A helical minibinder against a rubrerythrin-domain protein

The target is a rubrerythrin diiron-binding domain-containing protein from Halobacteroidaceae, or possibly one domain of it. Its site is largely helical and mixes hydrophobic side chains with charged and polar ones.

Target sequence: MDIQLNGLEILKMAMNIEQQGKEFYQRCAKVNSKPKVKKLFTQLKDDEEEHYQYFKRLLNNLNEEDKSLSKDYLYNEEVSGYLRSLVDSKVFPEDEKVIDEIAHNLEEALKIGIKAEKNSLLLYQELIQVEENSNAIKALEKLILEEKRHLIKLQTMRGEH

Starting minibinder, 84 residues: SMADKARRYIADYEAVAAAEPDKKDRLRIRVVISSIKRALAKLENTTDPEELARLEAGTDKMLDNVSYQMYDFEIKYLKALANQ

The predicted pose of the binder on its target:
């Protein structure tokens, strides 16, 4: 049986999604030659790296300030399984051949990116609800706004509104 | 009130979840509903006016944020109803 989820586990999942997103967007930027598309994916990659570094700092600070993330069960077993599957279900492809196929297909790359941004928004909102430190809440609110901007940019590129 | 708004979102999204045939999508919608229910519980258990005002503002932001996640599910739901 999988470990039940608390705020610490959600934080670790957010970090994994950010790292996977950075790697995917980096590949998309590399294989696309159109300047506008390459610029979009490069920006998304850079922002994902910044978000990863923020979560890493938040994780390091838990030993000093905020133990609330580690204490409470947040979800039942079925929901916990679903949330873990966001990292394990390979929203981002792991097979290099599949990565190349998706990255060269702009529509599929945008679909994967949109799903990933929605997953990040879901996890960030869960983190803000368990967070008690006001500075961390403010930082998470900023990250949520950035992920919403990412979602809008991806959807605009896709032509869907 | 903000609590009333949250209750309306919960009811609307529970209808969307109940009609959603894909199990993964249903579970995602239920996570959203759970988030709103937790925010609602905080609103209902807070008596300090200053803290309540902060929780209401935060809940309003959360409801806006989850609408970005729910948009596609709501459209799918409405199309399914129109085709019955």
């Amino acid at each position: 049986m999988d470990i039940q989820l608390n705020g610490l586990e959600i934080l670790k999942m957010a970090m994994n999604i950010e790292q996977q997103g950075k790697e995917f967007y980096q590949r998309c930027a590399k294989v696309n030659s159109k300047p506008k598309v390459k610029k979009l994916f490069t920006q998304l990659k850079d922002d994902e790296e910044e978000h990863y570094q923020y979560f890493k700092r938040l994780l390091n600070n838990l030993n000093e300030e905020d133990k609330s993330l580690s204490k409470d069960y947040l979800y039942n077993e079925e929901v916990s399984g679903y949330l873990r599957s966001l990292v394990d279900s390979k929203v981002f492809p792991e097979d290099e051949k599949v990565i190349d196929e998706i990255a060269h297909n702009l529509e599929e790359a945008l679909k994967i990116g949109i799903k990933a941004e929605k997953n990040s928004l879901l996890l960030y909102q869960e983190l803000i609800q368990v967070e008690e430190n006001s500075n961390a809440i403010k930082a998470l609110e900023k990250l949520i706004l950035e992920e919403k901007r990412h979602l809008i940019k991806l959807q605009t590129m896709r032509g869907e509104h | 009130s903000m609590a009333d708004k949250a209750r309306r979102y919960i009811a609307d999204y529970e209808a969307v979840a109940a009609a959603e045939p894909d199990k993964k999508d249903r579970l995602r919608i239920r996570v959203v509903i759970s988030s709103i229910k937790r925010a609602l519980a905080k609103l209902e258990n807070t008596t300090d006016p200053e803290e309540l005002a902060r929780l209401e503002a935060g809940t309003d932001k959360m409801l806006d944020n989850v609408s970005y996640q729910m948009y596609d599910f709501e459209i799918k739901y409405l199309k399914a109803l129109a085709n019955q």

All structures and binding outcomes here are computed, with no experiment behind them. Initially, the binder's second helix lies against target Tyr82, Leu122 and Glu126, and its third against Lys118, Gln125 and Lys148. Each variant makes one or two swaps in the template, the best binder so far, and is compared with it.

With Asn65→Ile, the binder is predicted to bind far less avidly. Asn65, in the third helix, hydrogen-bonds to target Gln125 and Lys148, whereas the variant finds no reliable pose. Isoleucine cannot make those bonds, which probably explains the loss. The starting design remains the template.

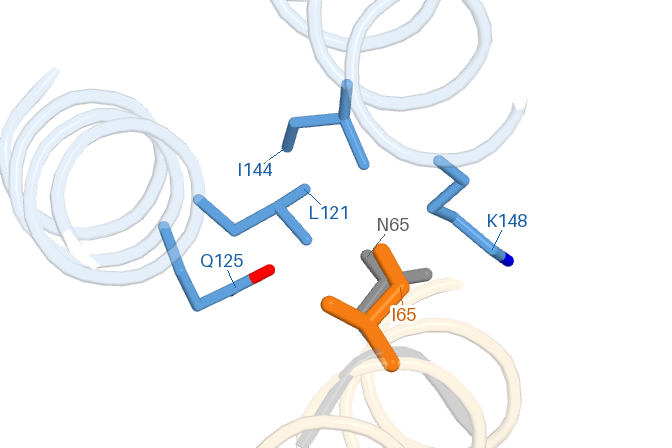
Asn65→Ile, laid onto the earlier pose, with the old side chain gray, the new one orange, and target Leu121, Gln125, Ile144 and Lys148 blue. In every panel, a dashed line is a polar contact in that particular model; the description keeps to bonds found in a majority of the models.

Once Val31→Phe is in place, predicted binding is far tighter. From the second helix, valine rests on target Tyr82, Leu83 and Leu122. Phenylalanine keeps these contacts and reaches Val79 and Glu126, suggesting that the ring fills a mostly hydrophobic space too large for valine. This variant becomes the template.

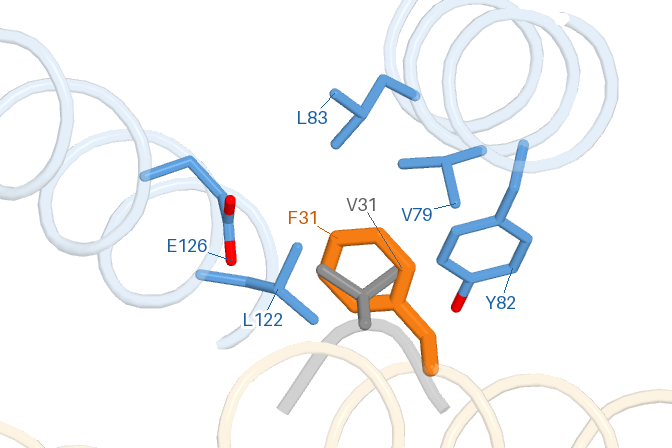
Val31→Phe among target Val79, Tyr82, Leu83, Leu122 and Glu126.

It seems from the prediction that the Tyr68→Phe variant binds far less strongly than the template. The ring, in the third helix, still lies against target Lys148 and Leu151 and adds Ile152, but binder Gln69 loses its packing and hydrogen bond with target Lys118. The hydroxyl appears to matter, although no target partner for it is evident. Tyr68 stays.

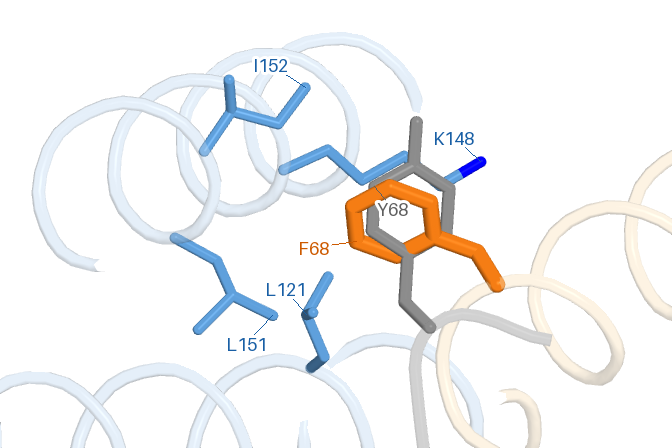
Tyr68→Phe beside target Leu121, Lys148, Leu151 and Ile152.

With Ala39→Ile and Tyr68→Ile together, the binder is expected to bind far less avidly. Ala39, in the second helix, only grazes target Gln129, while Tyr68 covers target Lys148 and Leu151. The variant cannot be placed with confidence. Added bulk at 39 or the missing ring at 68 could be responsible, and neither swap is kept.

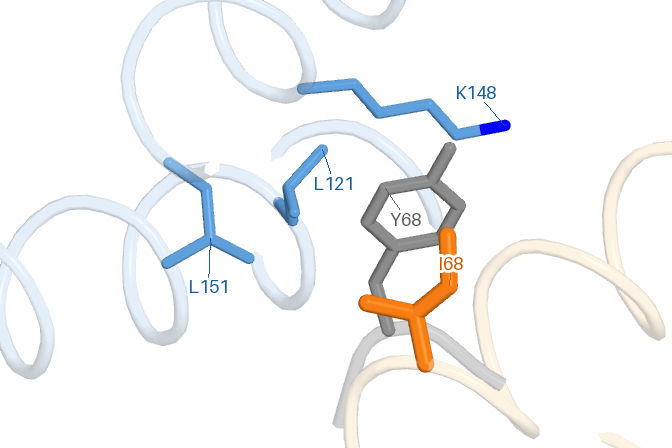
Tyr68→Ile with target Leu121, Lys148 and Leu151.

Once Leu27→Tyr is introduced, the modelled binder holds the target more loosely. Either side chain meets target Tyr82 from the second helix, so the ring gains no partner. Meanwhile binder Tyr68 trades target Leu151 for Ile152, and binder Gln69 trades target Lys118 for Leu121, so the cost may be indirect. Leucine is retained.

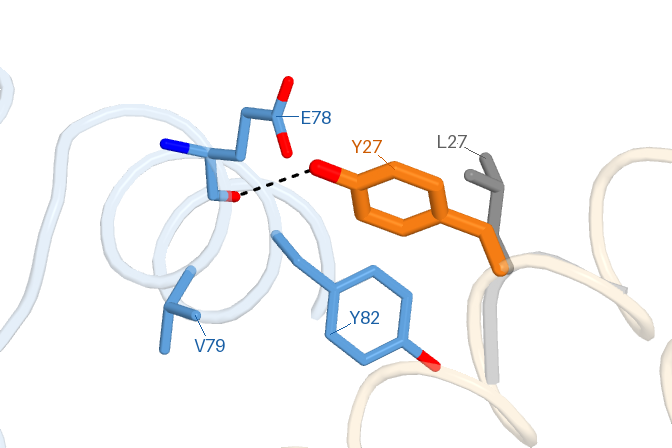
Leu27→Tyr near target Glu78, Val79 and Tyr82.

The Tyr68→Asn variant seems, as modelled, to bind far less strongly than the template. Tyrosine's ring lies across target Lys148 and Leu151, and with the small, polar asparagine no dependable pose emerges. Together with the phenylalanine result, this suggests that the position needs both ring and hydroxyl. The swap is dropped.

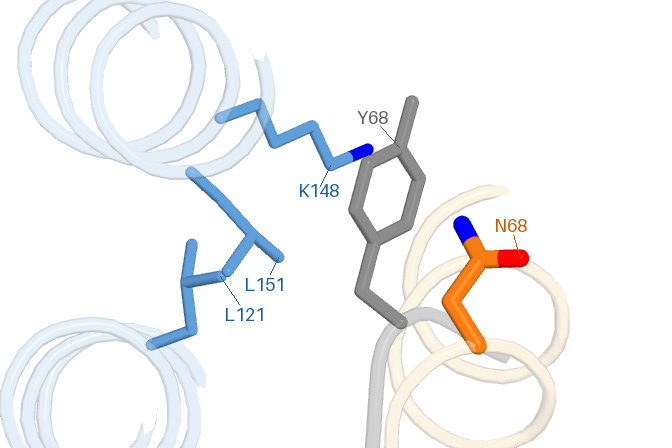
Tyr68→Asn with target Leu121, Lys148 and Leu151.

With Arg28→Met and Ser35→Met, both in the second helix, the binder is predicted to bind more avidly. Met28 gives up arginine's hydrogen bond to target Asn119 but stays against Tyr82 and Leu122. Met35 trades serine's hydrogen bonds to target Glu126 and Gln129 for packing against Leu122, Gln125 and Gln129. Binder Val32 and Val66 also reach target Leu122. Better burial of that leucine may explain the gain, though neither swap can be credited alone. Both enter the template.

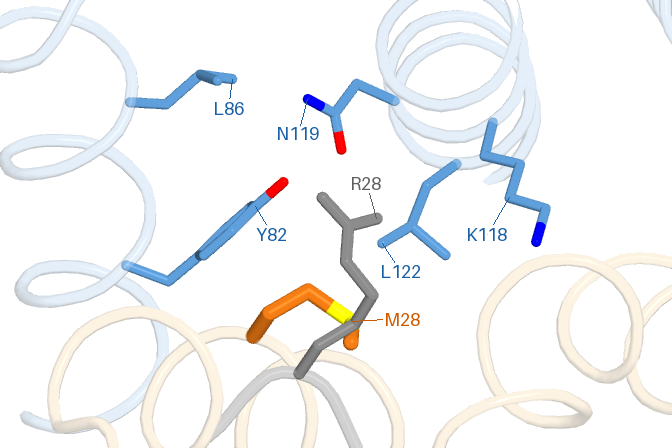
Arg28→Met among target Tyr82, Leu86, Lys118, Asn119 and Leu122.

Once Ser34→Glu is made, computed binding is much as before. Serine and glutamate alike only brush target Asn76 and Val79 from the second helix, so the new charge apparently finds no partner at this edge of the site. Serine stays.

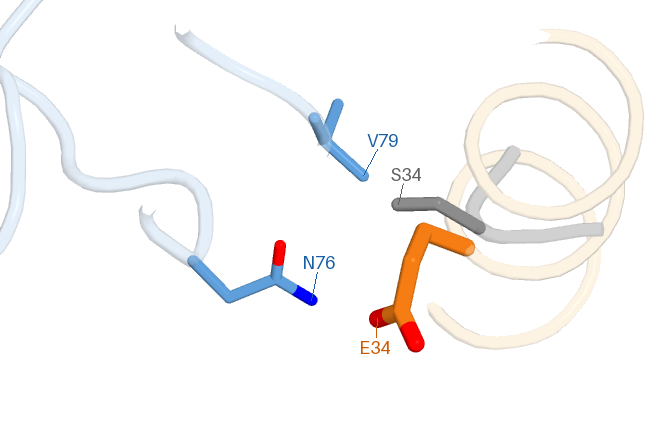
Ser34→Glu near target Asn76 and Val79.

It seems from the model that the Phe31→Gln variant binds far less strongly than the template. Glutamine still touches target Tyr82 and Leu122 and hydrogen-bonds to Glu126, but it loses Val79. Binder Met28 and Val32 also lose contact with target Leu122. The new polar bond is probably poor compensation for a loosened hydrophobic cluster, and Phe31 remains.

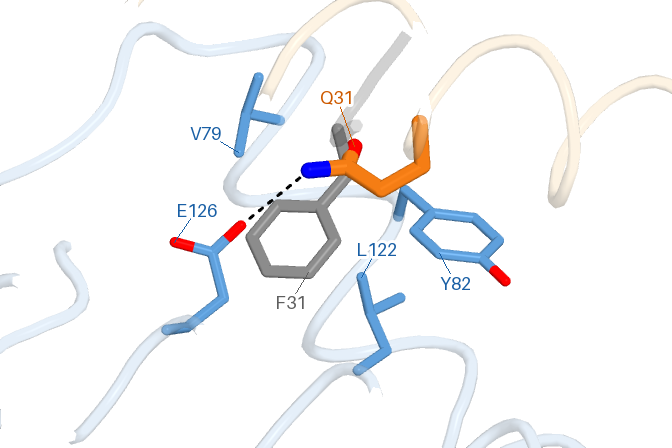
Phe31→Gln among target Val79, Tyr82, Leu122 and Glu126.

With Gln69→Val, the binder is expected to bind far more avidly. Glutamine, in the third helix, lies against target Lys118 and Leu122 and hydrogen-bonds to Asn119. Valine forfeits that bond, keeps the packing, adds target Leu121, and bonds to Lys118 through its own backbone. Elsewhere, binder Asp25 gains a salt bridge to target Lys115. A compact nonpolar group likely suits the two leucines and the lysine's hydrocarbon stem better than an amide does. This variant becomes the template.

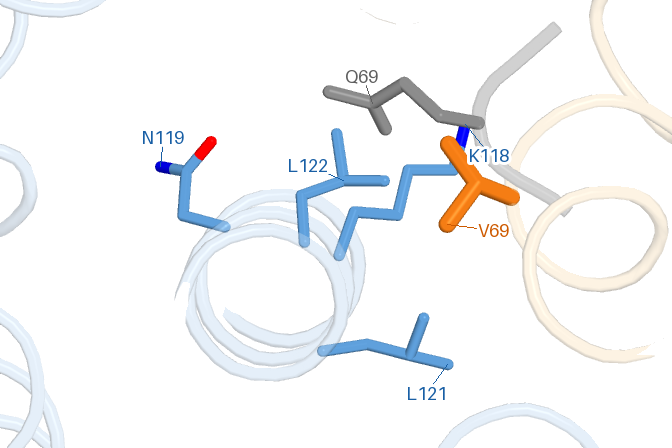
Gln69→Val beside target Lys118, Asn119, Leu121 and Leu122.

Once Asp64→Glu is introduced, predicted binding is about the same. Aspartate, in the third helix, forms a salt bridge with target Lys148, which the longer glutamate scarcely contacts. The bridge appears to contribute little, as is common for ion pairs exposed to water. The template keeps Asp64.

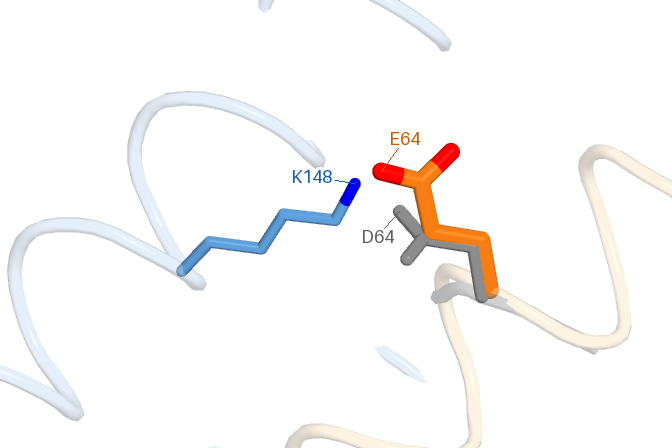
Asp64→Glu near target Lys148.

The variant carrying Asp4→Lys and Met35→Leu seems, by prediction, to bind about as strongly as the template. Position 4, in the first helix, makes no lasting contact with the target whichever charge it bears. Met35 in this template rests on target Gln125 and Glu126, and leucine keeps only Gln125, which may be enough. Neither swap is carried forward.

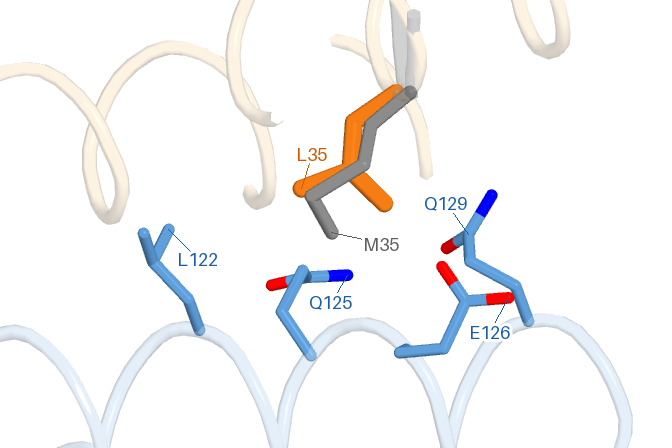
Met35→Leu among target Leu122, Gln125, Glu126 and Gln129.

With Met62→Leu and Glu74→Leu, both in the third helix, the modelled binder may well bind just as before. Leu62 preserves methionine's contact with target Gln125 and adds Gln129, while neither residue at 74 engages the target consistently. Binder Asp72 gains a salt bridge to target Arg158, with no evident net benefit. The template is unchanged.

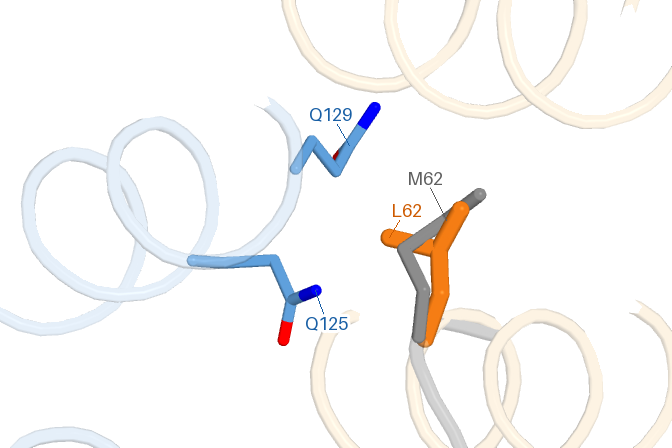
Met62→Leu beside target Gln125 and Gln129.

Once Asp72→Phe is in place, computed binding stays roughly level. From the third helix, aspartate makes a salt bridge with target Lys118 and a hydrogen bond to Gln155. Phenylalanine instead lies against both, plus target Ile114 and Leu151, while binder Asp25 loses its salt bridge and binder Val69 its backbone bond. New packing and lost polar contacts may cancel. Aspartate is retained.

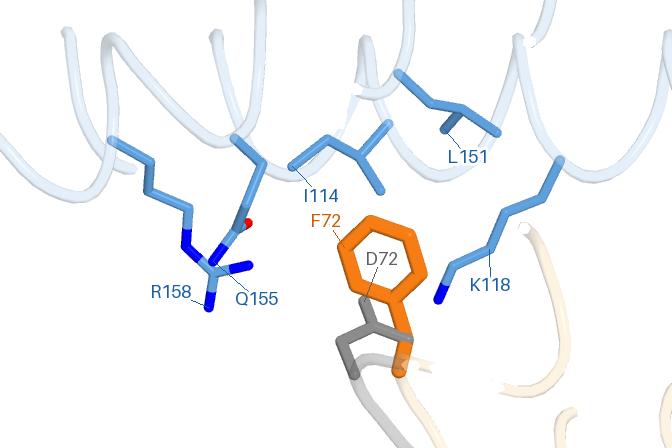
Asp72→Phe among target Ile114, Lys118, Leu151, Gln155 and Arg158.

It seems from the prediction that the Asp25→Tyr variant binds about as strongly as the template. This second-helix position exchanges its salt bridge with target Lys115 for packing against the same residue. Lysine has both a charged tip and a nonpolar stem, so either partner may serve. Asp25 stays.

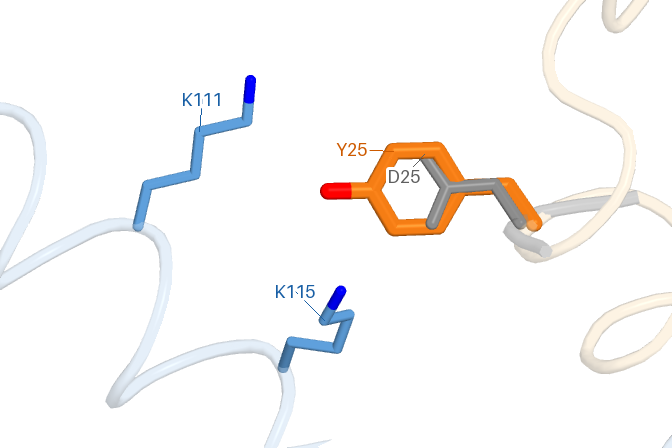
Asp25→Tyr near target Lys111 and Lys115.

With Leu27→Tyr, now made in the current template, the binder is expected to bind much as before. Both side chains rest on target Gly81 and Tyr82, so again the ring adds no partner. Its earlier penalty may have depended on the contacts of binder Gln69, since replaced by valine, but no variant isolates that link. Leucine remains.

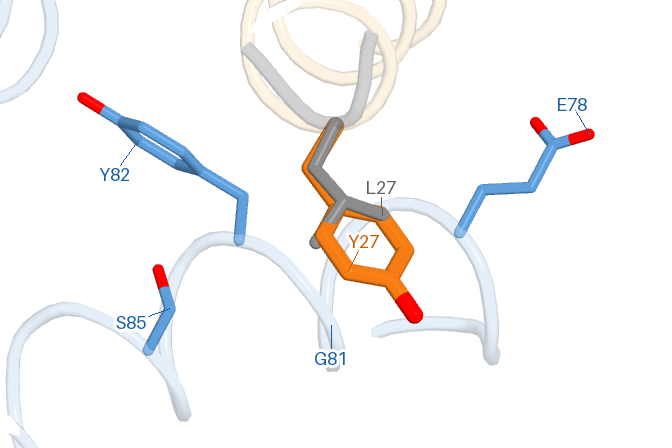
Leu27→Tyr near target Glu78, Gly81, Tyr82 and Ser85.

Once Asp64→Gln is made, predicted binding is essentially unchanged. The neutral glutamine loses the salt bridge to target Lys148 and finds no stable contact in its place, further evidence that this ion pair is dispensable. The swap is not kept.

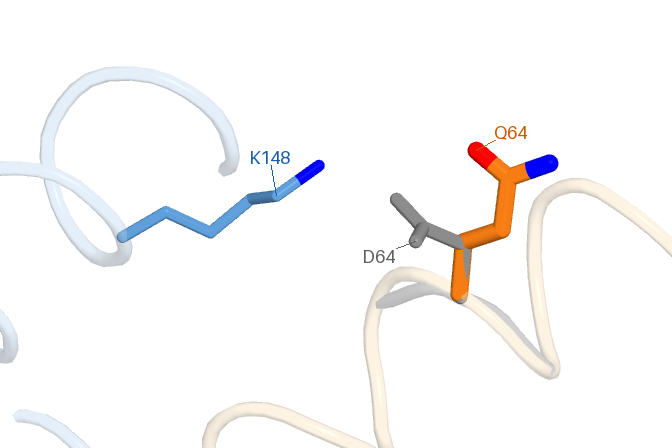
Asp64→Gln near target Lys148.

The variant with Met28→Trp and Phe73→Trp seems, as modelled, to bind less strongly than the template. Trp28 keeps target Tyr82 and Leu122, hydrogen-bonds to Tyr82, and reaches Leu86 and Asn119, but leaves Lys118. In the third helix, Trp73 loses phenylalanine's glancing contact with target Lys118. Binder Asp25 and Leu27 also lose target Lys115 and Gly81, respectively. The bulky ring at 28 may displace its neighbours, though either swap could be responsible. Neither is kept.

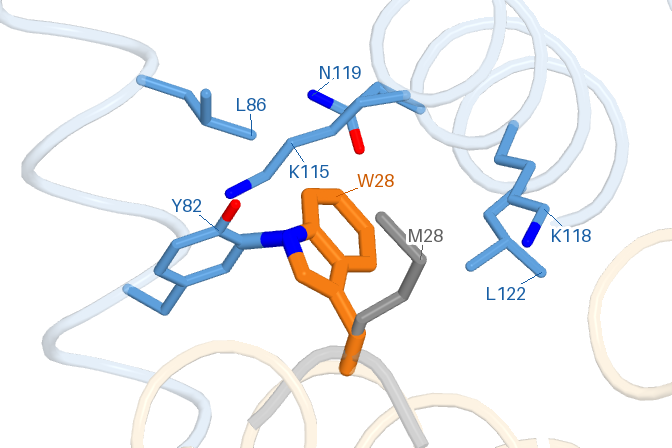
Met28→Trp among target Tyr82, Leu86, Lys115, Lys118, Asn119 and Leu122.

The best design of the series carries Arg28→Met, Val31→Phe, Ser35→Met and Gln69→Val. Its interface is modelled with confidence, and it is predicted to bind far more strongly than the starting design.

Final sequence: SMADKARRYIADYEAVAAAEPDKKDRLMIRFVISMIKRALAKLENTTDPEELARLEAGTDKMLDNVSYVMYDFEIKYLKALANQ

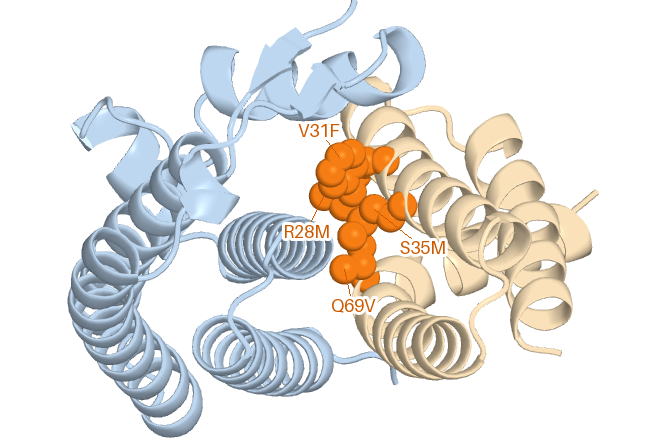
The whole final complex, with the target pale blue, the binder pale orange, and the side chains that differ from the start as orange spheres.

The predictions favor a binder that surrounds target Tyr82, Leu121 and Leu122 with well-fitted nonpolar side chains. Phenylalanine at binder position 31 and a compact valine at 69 have the clearest support. Methionines at 28 and 35 help as a pair, and leucine appears tolerable at 35. Beside this cluster, the predictions favor keeping binder Asn65, bonded to target Gln125 and Lys148, and binder Tyr68, complete with its hydroxyl.

The salt bridges from binder positions 25, 64 and 72 each appear replaceable, and the swaps tried at 4, 34, 62 and 74 bring no predicted gain. Tyrosine at 27 is at best neutral. The changes to avoid are a small or polar residue at 31, a nonpolar one such as isoleucine at 65, loss of the tyrosine at 68, and the paired tryptophans at 28 and 73.